# Reshaping a minibinder against an archaeal DUF3800 protein

The surface this binder covers is a mostly hydrophobic stretch running from a serine-rich loop, past a strand, to helices dotted with charged side chains. It belongs to a DUF3800 domain-containing protein from a Candidatus Woesearchaeota archaeon.

Target sequence: MAGKAYLGIDESNHGRFPEIYVGVYSQFPQDIKESTEILPKRRNNGNVFSELGGRQFKHLLIPEDYKIIYGPHNIRLIAYSELIAGFSGENVGDLERVILERVIIDGPLREEDLRKLRQFVSSTPHINSDAQNDTKFEIVNLADRVANLLHRYYTSSKSDSSLYVPYLITPDLRKYDKLLVK

Starting binder, 68 residues: SEAEEIKEIIKILKAALRLLSSERKALKKSDEPNAEFYAKMVEMLEMTYEVLVRYLKRVVKRLERESQ

A model of the two together, with the target as the first chain:
Amino acid sequence: MAGKAYLGIDESNHGRFPEIYVGVYSQFPQDIKESTEILPKRRNNGNVFSELGGRQFKHLLIPEDYKIIYGPHNIRLIAYSELIAGFSGENVGDLERVILERVIIDGPLREEDLRKLRQFVSSTPHINSDAQNDTKFEIVNLADRVANLLHRYYTSSKSDSSLYVPYLITPDLRKYDKLLVK
Amino acid sequence: SEAEEIKEIIKILKAALRLLSSERKALKKSDEPNAEFYAKMVEMLEMTYEVLVRYLKRVVKRLERESQ
């Protein structure tokens, strides 16, 4: 019997340091229940691992120059596609077959962009993309907190920058050549 | 021409890619605490330059079509 898994996606920063897109992977069903209260947007002083509590994460760095190369809408598609692929099937190290059932993303996607995204993903999870999902779902709230921790980490002159490298996705951008601005 | 100027930029970017590849390989063999991170940053810069080259090649083709 296949297990169920969930992915929450959020990002941090615009305009100065590369945007940091974070995916948090969870098998905990409570992480995808819509909260009855507005979830707080806290900034922690710990490290990413102290926030995860049995969950996994991966991240990408998206340079601002990609907006010129791909346009502002398509860079989100690249980030989301890479995070979904990074947590599909064999990429999460589970010996039992686990199906990525739900992806919850902070920020709305146009219908056109959602259709484009589906062209790049091999799985067919349900995708919830809406404003303020980081205040509604624990999995997205955690992705937001991890993104903020990573931003502080990468911009600090005294951090051990190698700590999160094993969790950094380096995409094969040839996959996205059809998204290049004409 | 504008197309020929862009072709020269492409050549410069390709030369830079060769240097970046050499630097990434050196960093992967380094024992410095942040070498793995710097190798990843160079790898990302390589990916960015590679896509920029492909983009500029599209621009050149468009400009040559428009000039007949």

All structures and binding outcomes here are computational estimates, and none has been measured.

The binder meets the target through its second helix and the loop just before it. Each step mutates the best binder so far, called the reference, and is judged against it.

## Step 1: Phe37→Met, Met41→Ala, Tyr55→Phe

We begin with Phe37→Met, Met41→Ala and Tyr55→Phe: predicted binding worsens sharply. In the reference, Phe37 rests against target Tyr154, Ser161 and Val165, Met41 against target Leu61, and Tyr55 against target Val181. The mutant cannot be placed reliably, perhaps because losing the ring at 37 and shortening 41 removes too much hydrophobic surface. The starting design stays.

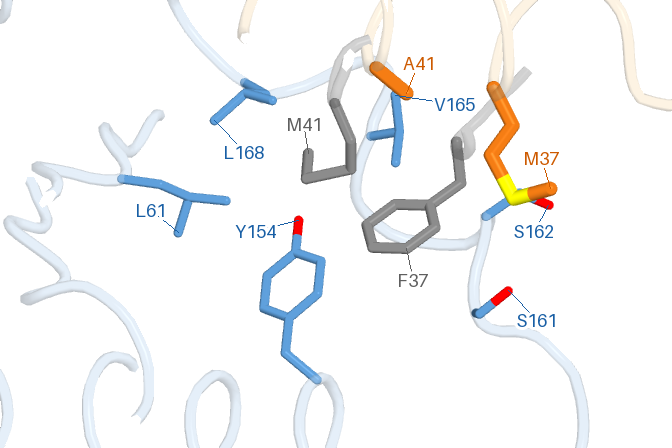
Phe37→Met and Met41→Ala, with old side chains in gray, new ones in orange, and target residues including Leu61, Tyr154 and Val165 in blue. In every panel, a dashed line is a polar contact in that particular model; the text goes by what most predictions agree on, which may be fewer bonds.

## Step 2: Phe37→Tyr, Met44→Glu, Arg54→Phe

For Phe37→Tyr, Met44→Glu and Arg54→Phe, predicted binding is far lower. No dependable complex emerges, and the set is dropped. Glutamate would put a charge where Met44 touches the target's oily Leu61, while phenylalanine cannot keep Arg54's salt bridge to target Asp177.

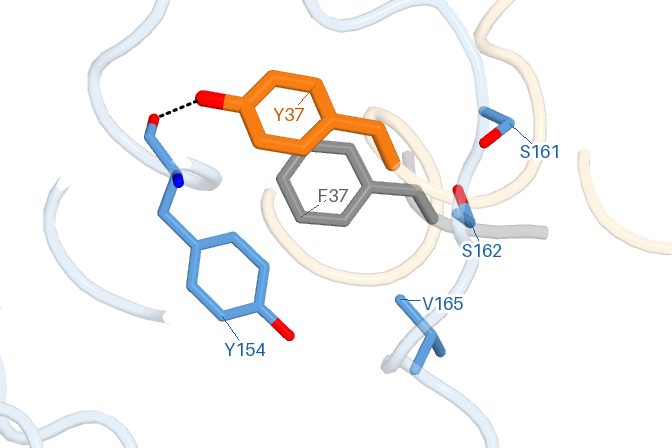
Phe37→Tyr beside target Tyr154, Ser161 and Val165.

## Step 3: Asn34→Lys, Glu36→Gln, Thr48→Ile

The mutant with Asn34→Lys, Glu36→Gln and Thr48→Ile shows diminished computed binding. Position 34 switches its hydrogen bonding from the backbone of target Ser161 to that of Tyr154 and Ser156, and Gln36 only grazes target Val165. Ile48 touches target Tyr66 and Ile69 but gives up threonine's hydrogen bond to Tyr66. Binder Phe37, Met41 and Tyr55 also lose contacts, which may outweigh the gains. The reference stands.

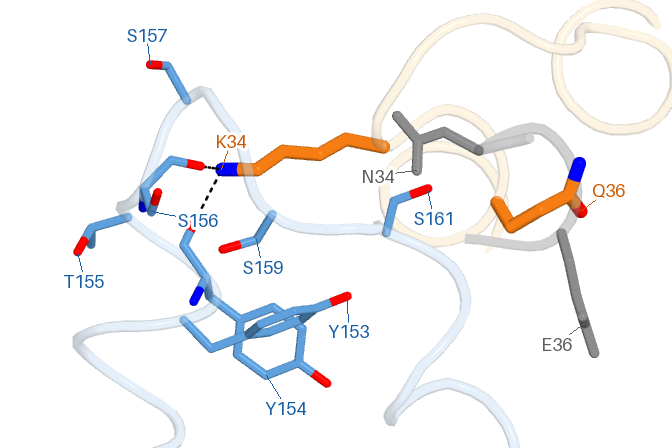
Asn34→Lys and Glu36→Gln near target Tyr154, Ser156 and Ser161.

## Step 4: Glu36→Ala, Glu43→Gln, Met44→Tyr

Within the binder, Glu36→Ala, Glu43→Gln and Met44→Tyr increase predicted affinity. Tyr44 keeps methionine's contact with target Leu61, adds Leu168 and Thr170, and hydrogen-bonds to the backbone of target Leu61 and Ile169. Gln43 stays against target Thr170, while Ala36 largely lets go of target Val165.

A ring tipped with a hydroxyl suits a hydrophobic site with exposed backbone, so tyrosine plausibly contributes, although its effect is not isolated. All three mutations enter the reference.

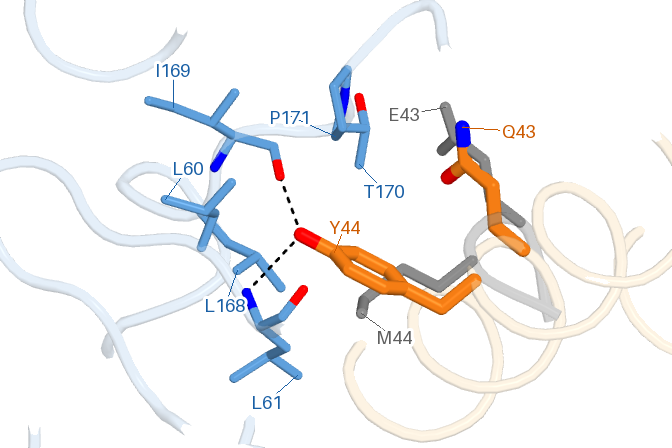
Met44→Tyr and Glu43→Gln with target Leu61, Leu168, Ile169 and Thr170.

## Step 5: Gln43→Thr, Met47→Phe

Next come Gln43→Thr and Met47→Phe: modelled binding worsens greatly. Flexible Met47 lies across target Thr170, Pro171 and Leu173, where a rigid ring may not fit, and threonine may fall short of Gln43's contact with target Thr170. The variant has no credible placement and is discarded.

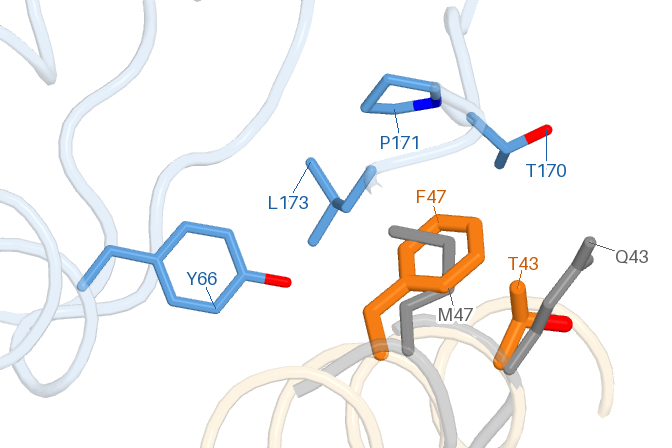
Met47→Phe and Gln43→Thr near target Thr170, Pro171 and Leu173.

## Step 6: Ala36→Ser, Tyr44→Asp, Met47→Ile

For Ala36→Ser, Tyr44→Asp and Met47→Ile, expected binding is much lower. Ala36 has little contact to lose, but a short, charged aspartate seems unlikely to span target Leu61 and Ile169 as Tyr44 does. There is no trustworthy structure to check this against, and the reference is unchanged.

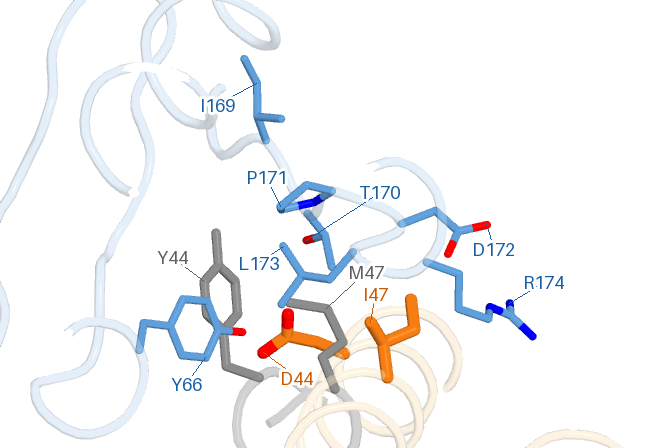
Tyr44→Asp and Met47→Ile with target Tyr66, Ile169, Pro171 and Leu173.

## Step 7: Tyr44→Trp, Arg58→Lys

In the Tyr44→Trp, Arg58→Lys mutant, predicted binding is severely diminished. Tryptophan is aromatic but bulkier, and it lacks tyrosine's hydroxyl. Lysine may also miss Arg58's contacts with target Leu180 and the backbone of Asp177. With the binder's position uncertain, either could be responsible, and neither is kept.

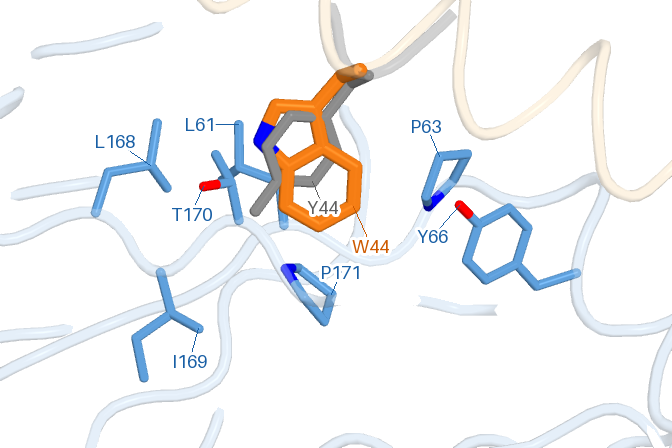
Tyr44→Trp among target Leu61, Pro63, Leu168 and Ile169.

## Step 8: Asn34→Ser, Phe37→Tyr, Tyr44→Gln

Together, Asn34→Ser, Phe37→Tyr and Tyr44→Gln greatly decrease computed affinity. Asn34 and Phe37 both meet target Ser161 in the reference, so this set may disturb that loop contact while also removing the ring beside target Leu61. No convincing complex results, and the reference stays.

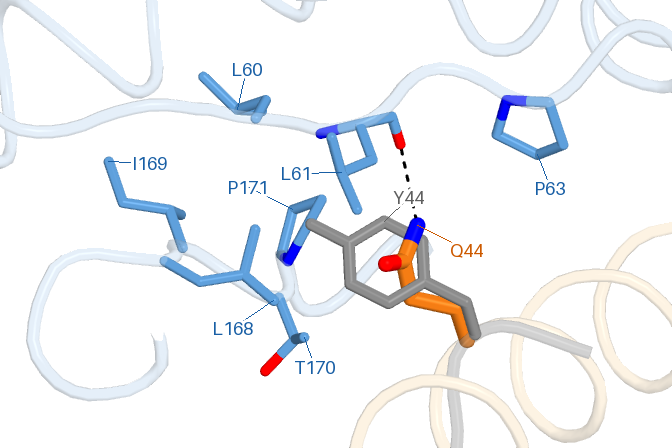
Tyr44→Gln facing target Leu61, Leu168, Ile169 and Thr170.

## Step 9: Ala36→Leu, Thr48→Asn

Here the mutations are Ala36→Leu and Thr48→Asn: predicted binding worsens. Leu36 makes fuller contact with target Val165 than alanine does. However, Thr48 both touches and hydrogen-bonds to target Tyr66, whereas Asn48 merely brushes target Pro63, Asp65 and Tyr66. That loss may exceed the gain, and the pair is dropped.

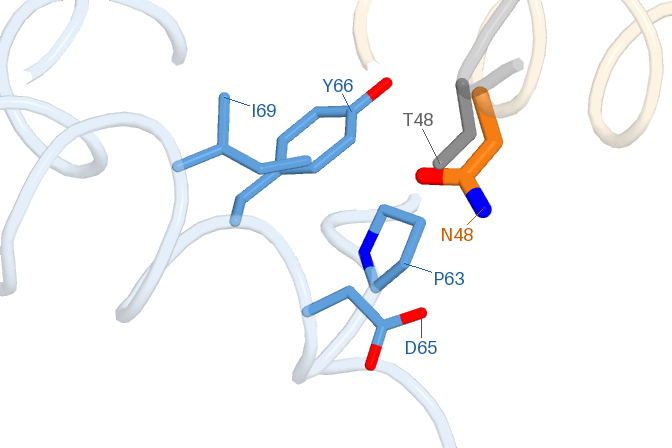
Thr48→Asn beside target Pro63, Asp65, Tyr66 and Ile69.

## Step 10: Met41→Leu, Tyr44→Val, Thr48→Ile

For Met41→Leu, Tyr44→Val and Thr48→Ile, modelled binding is far lower, with no reliable arrangement of the two proteins. The new side chains are all hydrophobic, but they cannot replace Tyr44's hydrogen bonds to the target backbone or Thr48's to target Tyr66. Oiliness alone appears insufficient, and the reference holds.

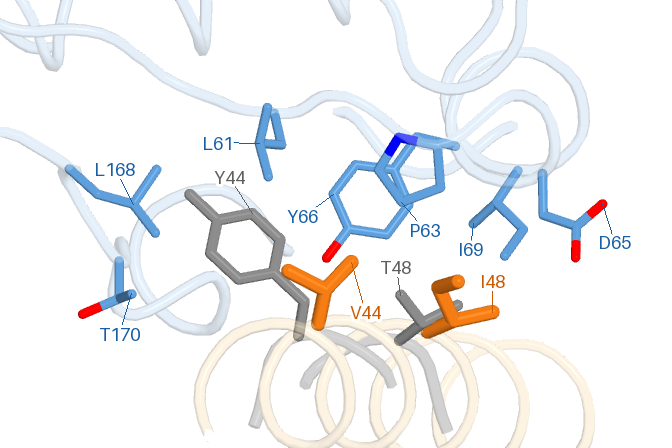
Tyr44→Val and Thr48→Ile with target Leu61, Tyr66 and Ile69.

## Step 11: Ala16→Gly, Met47→Leu, Tyr55→Lys

The mutant carrying Ala16→Gly, Met47→Leu and Tyr55→Lys has enhanced predicted binding. Leu47 keeps target Pro171 and Leu173 while releasing Thr170. Where Tyr55 only skims the surface, Lys55 lies against target Leu180 and hydrogen-bonds to the backbone of target Val181, a natural role for a carbon chain ending in an amine.

Elsewhere, binder Asn34 and Lys40 gain hydrogen bonds to target Ser161 and Thr170, respectively, though Lys40 and Tyr44 lose some packing. Position 16, in the binder's first helix, has no lasting target contact before or after, so its role is unexplained. The trio becomes the reference.

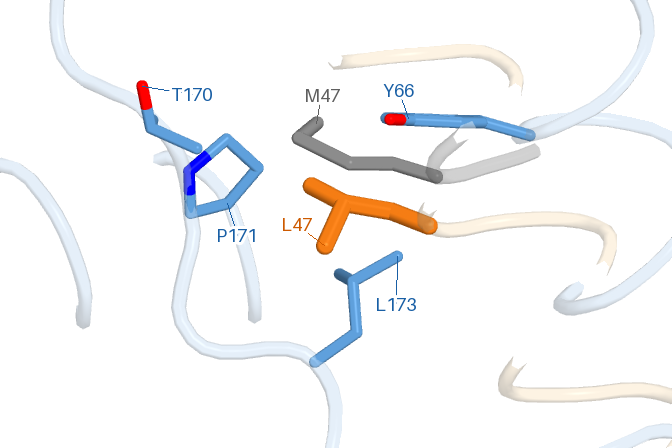
Met47→Leu near target Tyr66, Thr170, Pro171 and Leu173.

## Step 12: Gln43→Glu, Tyr44→Gln, Lys55→Tyr

Introducing Gln43→Glu, Tyr44→Gln and Lys55→Tyr sharply decreases expected affinity and leaves the complex unresolved. In the reference, Tyr44 now nestles among target Leu61, Pro63, Tyr66 and Pro171, a space glutamine probably fills poorly. The other two mutations restore starting residues and may add to the loss. None is carried forward.

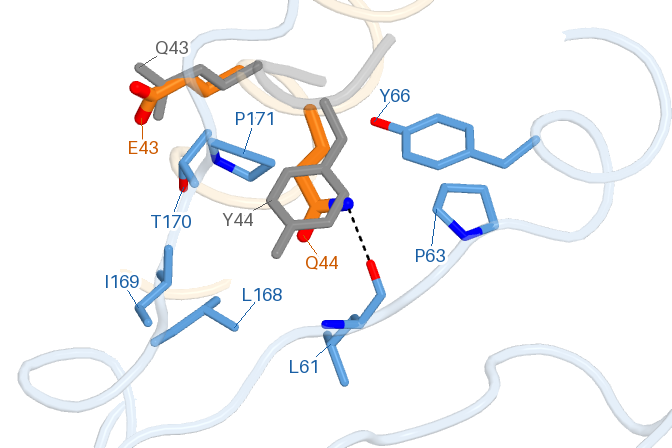
Tyr44→Gln and Gln43→Glu with target Leu61, Tyr66, Thr170 and Pro171.

## Step 13: Lys40→Leu, Leu47→Val

Now consider Lys40→Leu and Leu47→Val: predicted binding worsens greatly, and the binder shifts on the target. Leu40 touches target Leu61 and Pro171 in place of Leu168, and cannot make lysine's hydrogen bond to target Thr170. Val47 keeps target Leu173 but trades Pro171 for Tyr66 and Tyr70.

Binder Gln43 finds new hydrogen bonds to the target backbone, while Phe37 leaves target Ser161 and Val165. The new contacts apparently do not repay the old ones, and the reference stays.

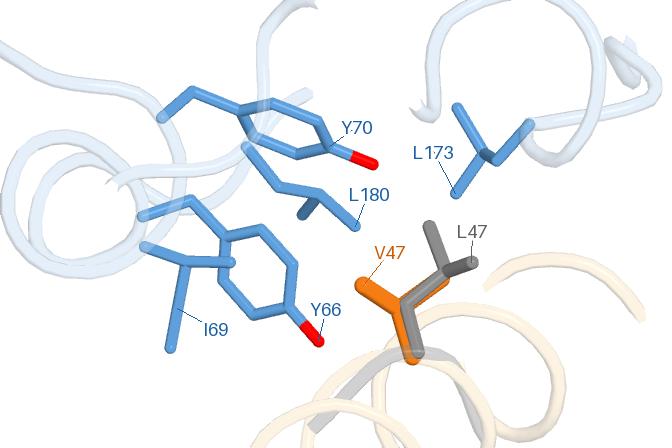
Leu47→Val near target Tyr66, Tyr70 and Leu173, with the old binder laid onto the new pose.

## Step 14: Asn34→His, Gln43→Leu, Val51→Tyr

For Asn34→His, Gln43→Leu and Val51→Tyr, computed binding is much lower. Val51 sits against target Leu173 and Leu180, where tyrosine may be too large, and histidine may not reproduce Asn34's hydrogen bonds to target Ser161. The variant finds no clear binding position and is set aside.

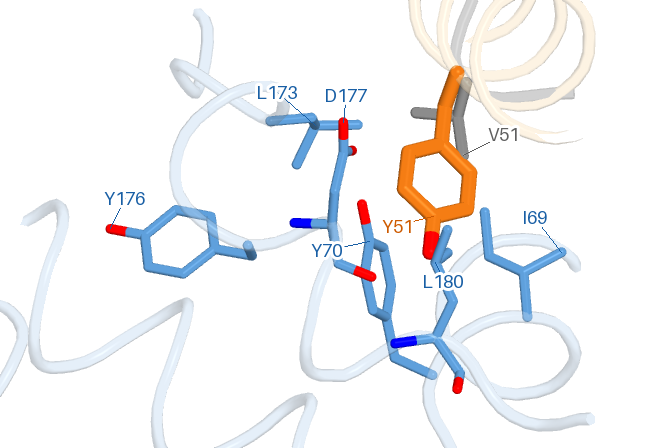
Val51→Tyr near target Ile69, Leu173 and Leu180, with the variant laid onto the earlier design's pose.

## Step 15: Phe37→Ile, Gln43→Glu, Leu47→Ile

The Phe37→Ile, Gln43→Glu, Leu47→Ile mutant shows strongly diminished predicted binding. Phe37 spans target Leu61, Tyr154, Ser161 and Val165 in the reference, and Leu47 meets target Pro171 and Leu173. Isoleucine branches close to the backbone and may fit neither site, though the modelled complex is too uncertain to tell. The reference is retained.

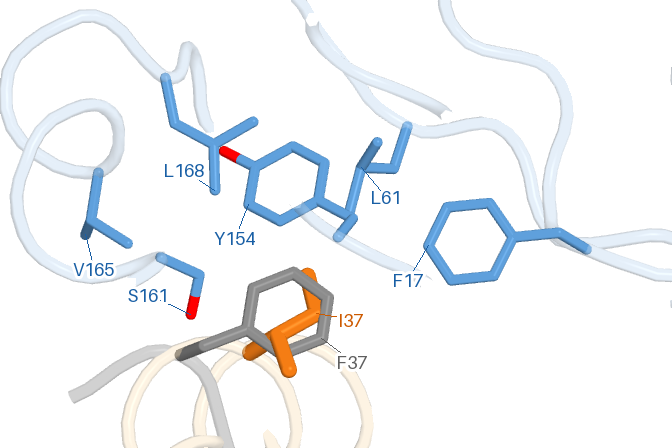
Phe37→Ile among target Leu61, Tyr154, Ser161 and Val165.

## Step 16: Met41→Leu, Gln43→Phe

Within the binder, Met41→Leu and Gln43→Phe greatly decrease modelled affinity. Leucine may not reach target Leu61 as methionine does, and phenylalanine puts a bulky, nonpolar ring where Gln43 meets target Thr170. No dependable structure separates these possibilities, and both mutations are dropped.

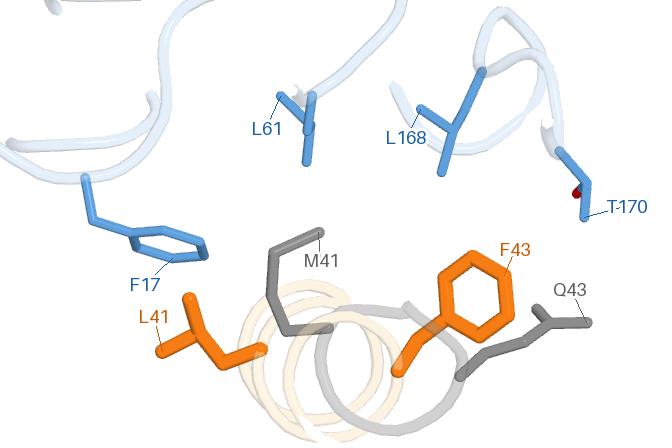
Met41→Leu and Gln43→Phe with target Phe17, Leu61, Leu168 and Thr170.

## Step 17: Val51→Ala, Arg58→Leu

This time the mutations are Val51→Ala and Arg58→Leu: predicted binding improves. Position 51 moves from target Leu173 and Leu180 to Ile69, and position 58 exchanges a salt bridge with target Asp177 for hydrophobic contact with Leu180. Binder Tyr44, Leu52 and Arg54 gain packing against target Leu168, Ile69 and Asp177, respectively, while Asn34, Phe37 and Tyr44 shed some other contacts.

The smaller alanine may let the helix settle differently, but the credit belongs to the pair. Both are kept.

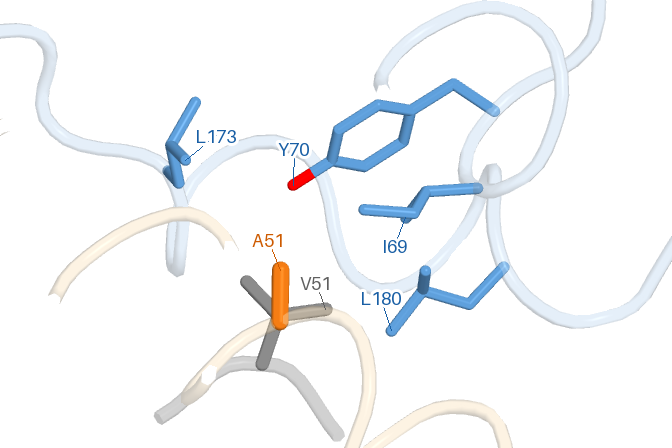
Val51→Ala beside target Ile69, Tyr70, Leu173 and Leu180.

## The resulting design

The best design overall comes from step 17 and carries Ala16→Gly, Glu36→Ala, Glu43→Gln, Met44→Tyr, Met47→Leu, Val51→Ala, Tyr55→Lys and Arg58→Leu. It is predicted to bind far better than the start, with a confidently modelled interface.

Final sequence: SEAEEIKEIIKILKAGLRLLSSERKALKKSDEPNAAFYAKMVQYLELTYEALVRKLKLVVKRLERESQ

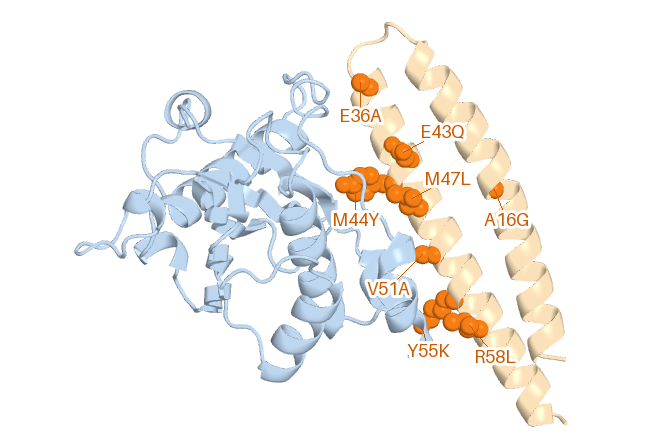
The whole final complex, with the target in pale blue, the binder in pale orange, and side chains that differ from the start as orange spheres.

## What this target wants from a binder

The predictions favor a helix with well-fitted hydrophobic side chains and selected hydrogen bonds. Every step changes several residues, so preferences at single positions are inferences.

At the center, they favor tyrosine at binder position 44, which covers target Leu61, Leu168 and Pro171 while bonding to the target backbone. Methionine is tolerated, but every variant with Glu, Asp, Gln, Val or Trp there fares far worse. Around it, they favor Phe37 against target Tyr154 and Val165, Met41 against target Leu61, and leucine or methionine at 47 against target Pro171 and Leu173.

Polar binder residues support this core: Asn34 at target Ser161, Lys40 and Gln43 at target Thr170, and Thr48 beside target Asp65. Farther along, the favored pattern is a small residue at 51 and Leu52 against target Ile69, Arg54 paired with target Asp177 despite the like charge of nearby target Arg174, and Lys55 and Leu58 over target Leu180.

The predictions argue against replacing the rings at 37 and 44, shortening Met41, putting Val, Ile or Phe at 47, adding bulk at 51, or making positions 40, 43 and 48 purely hydrophobic.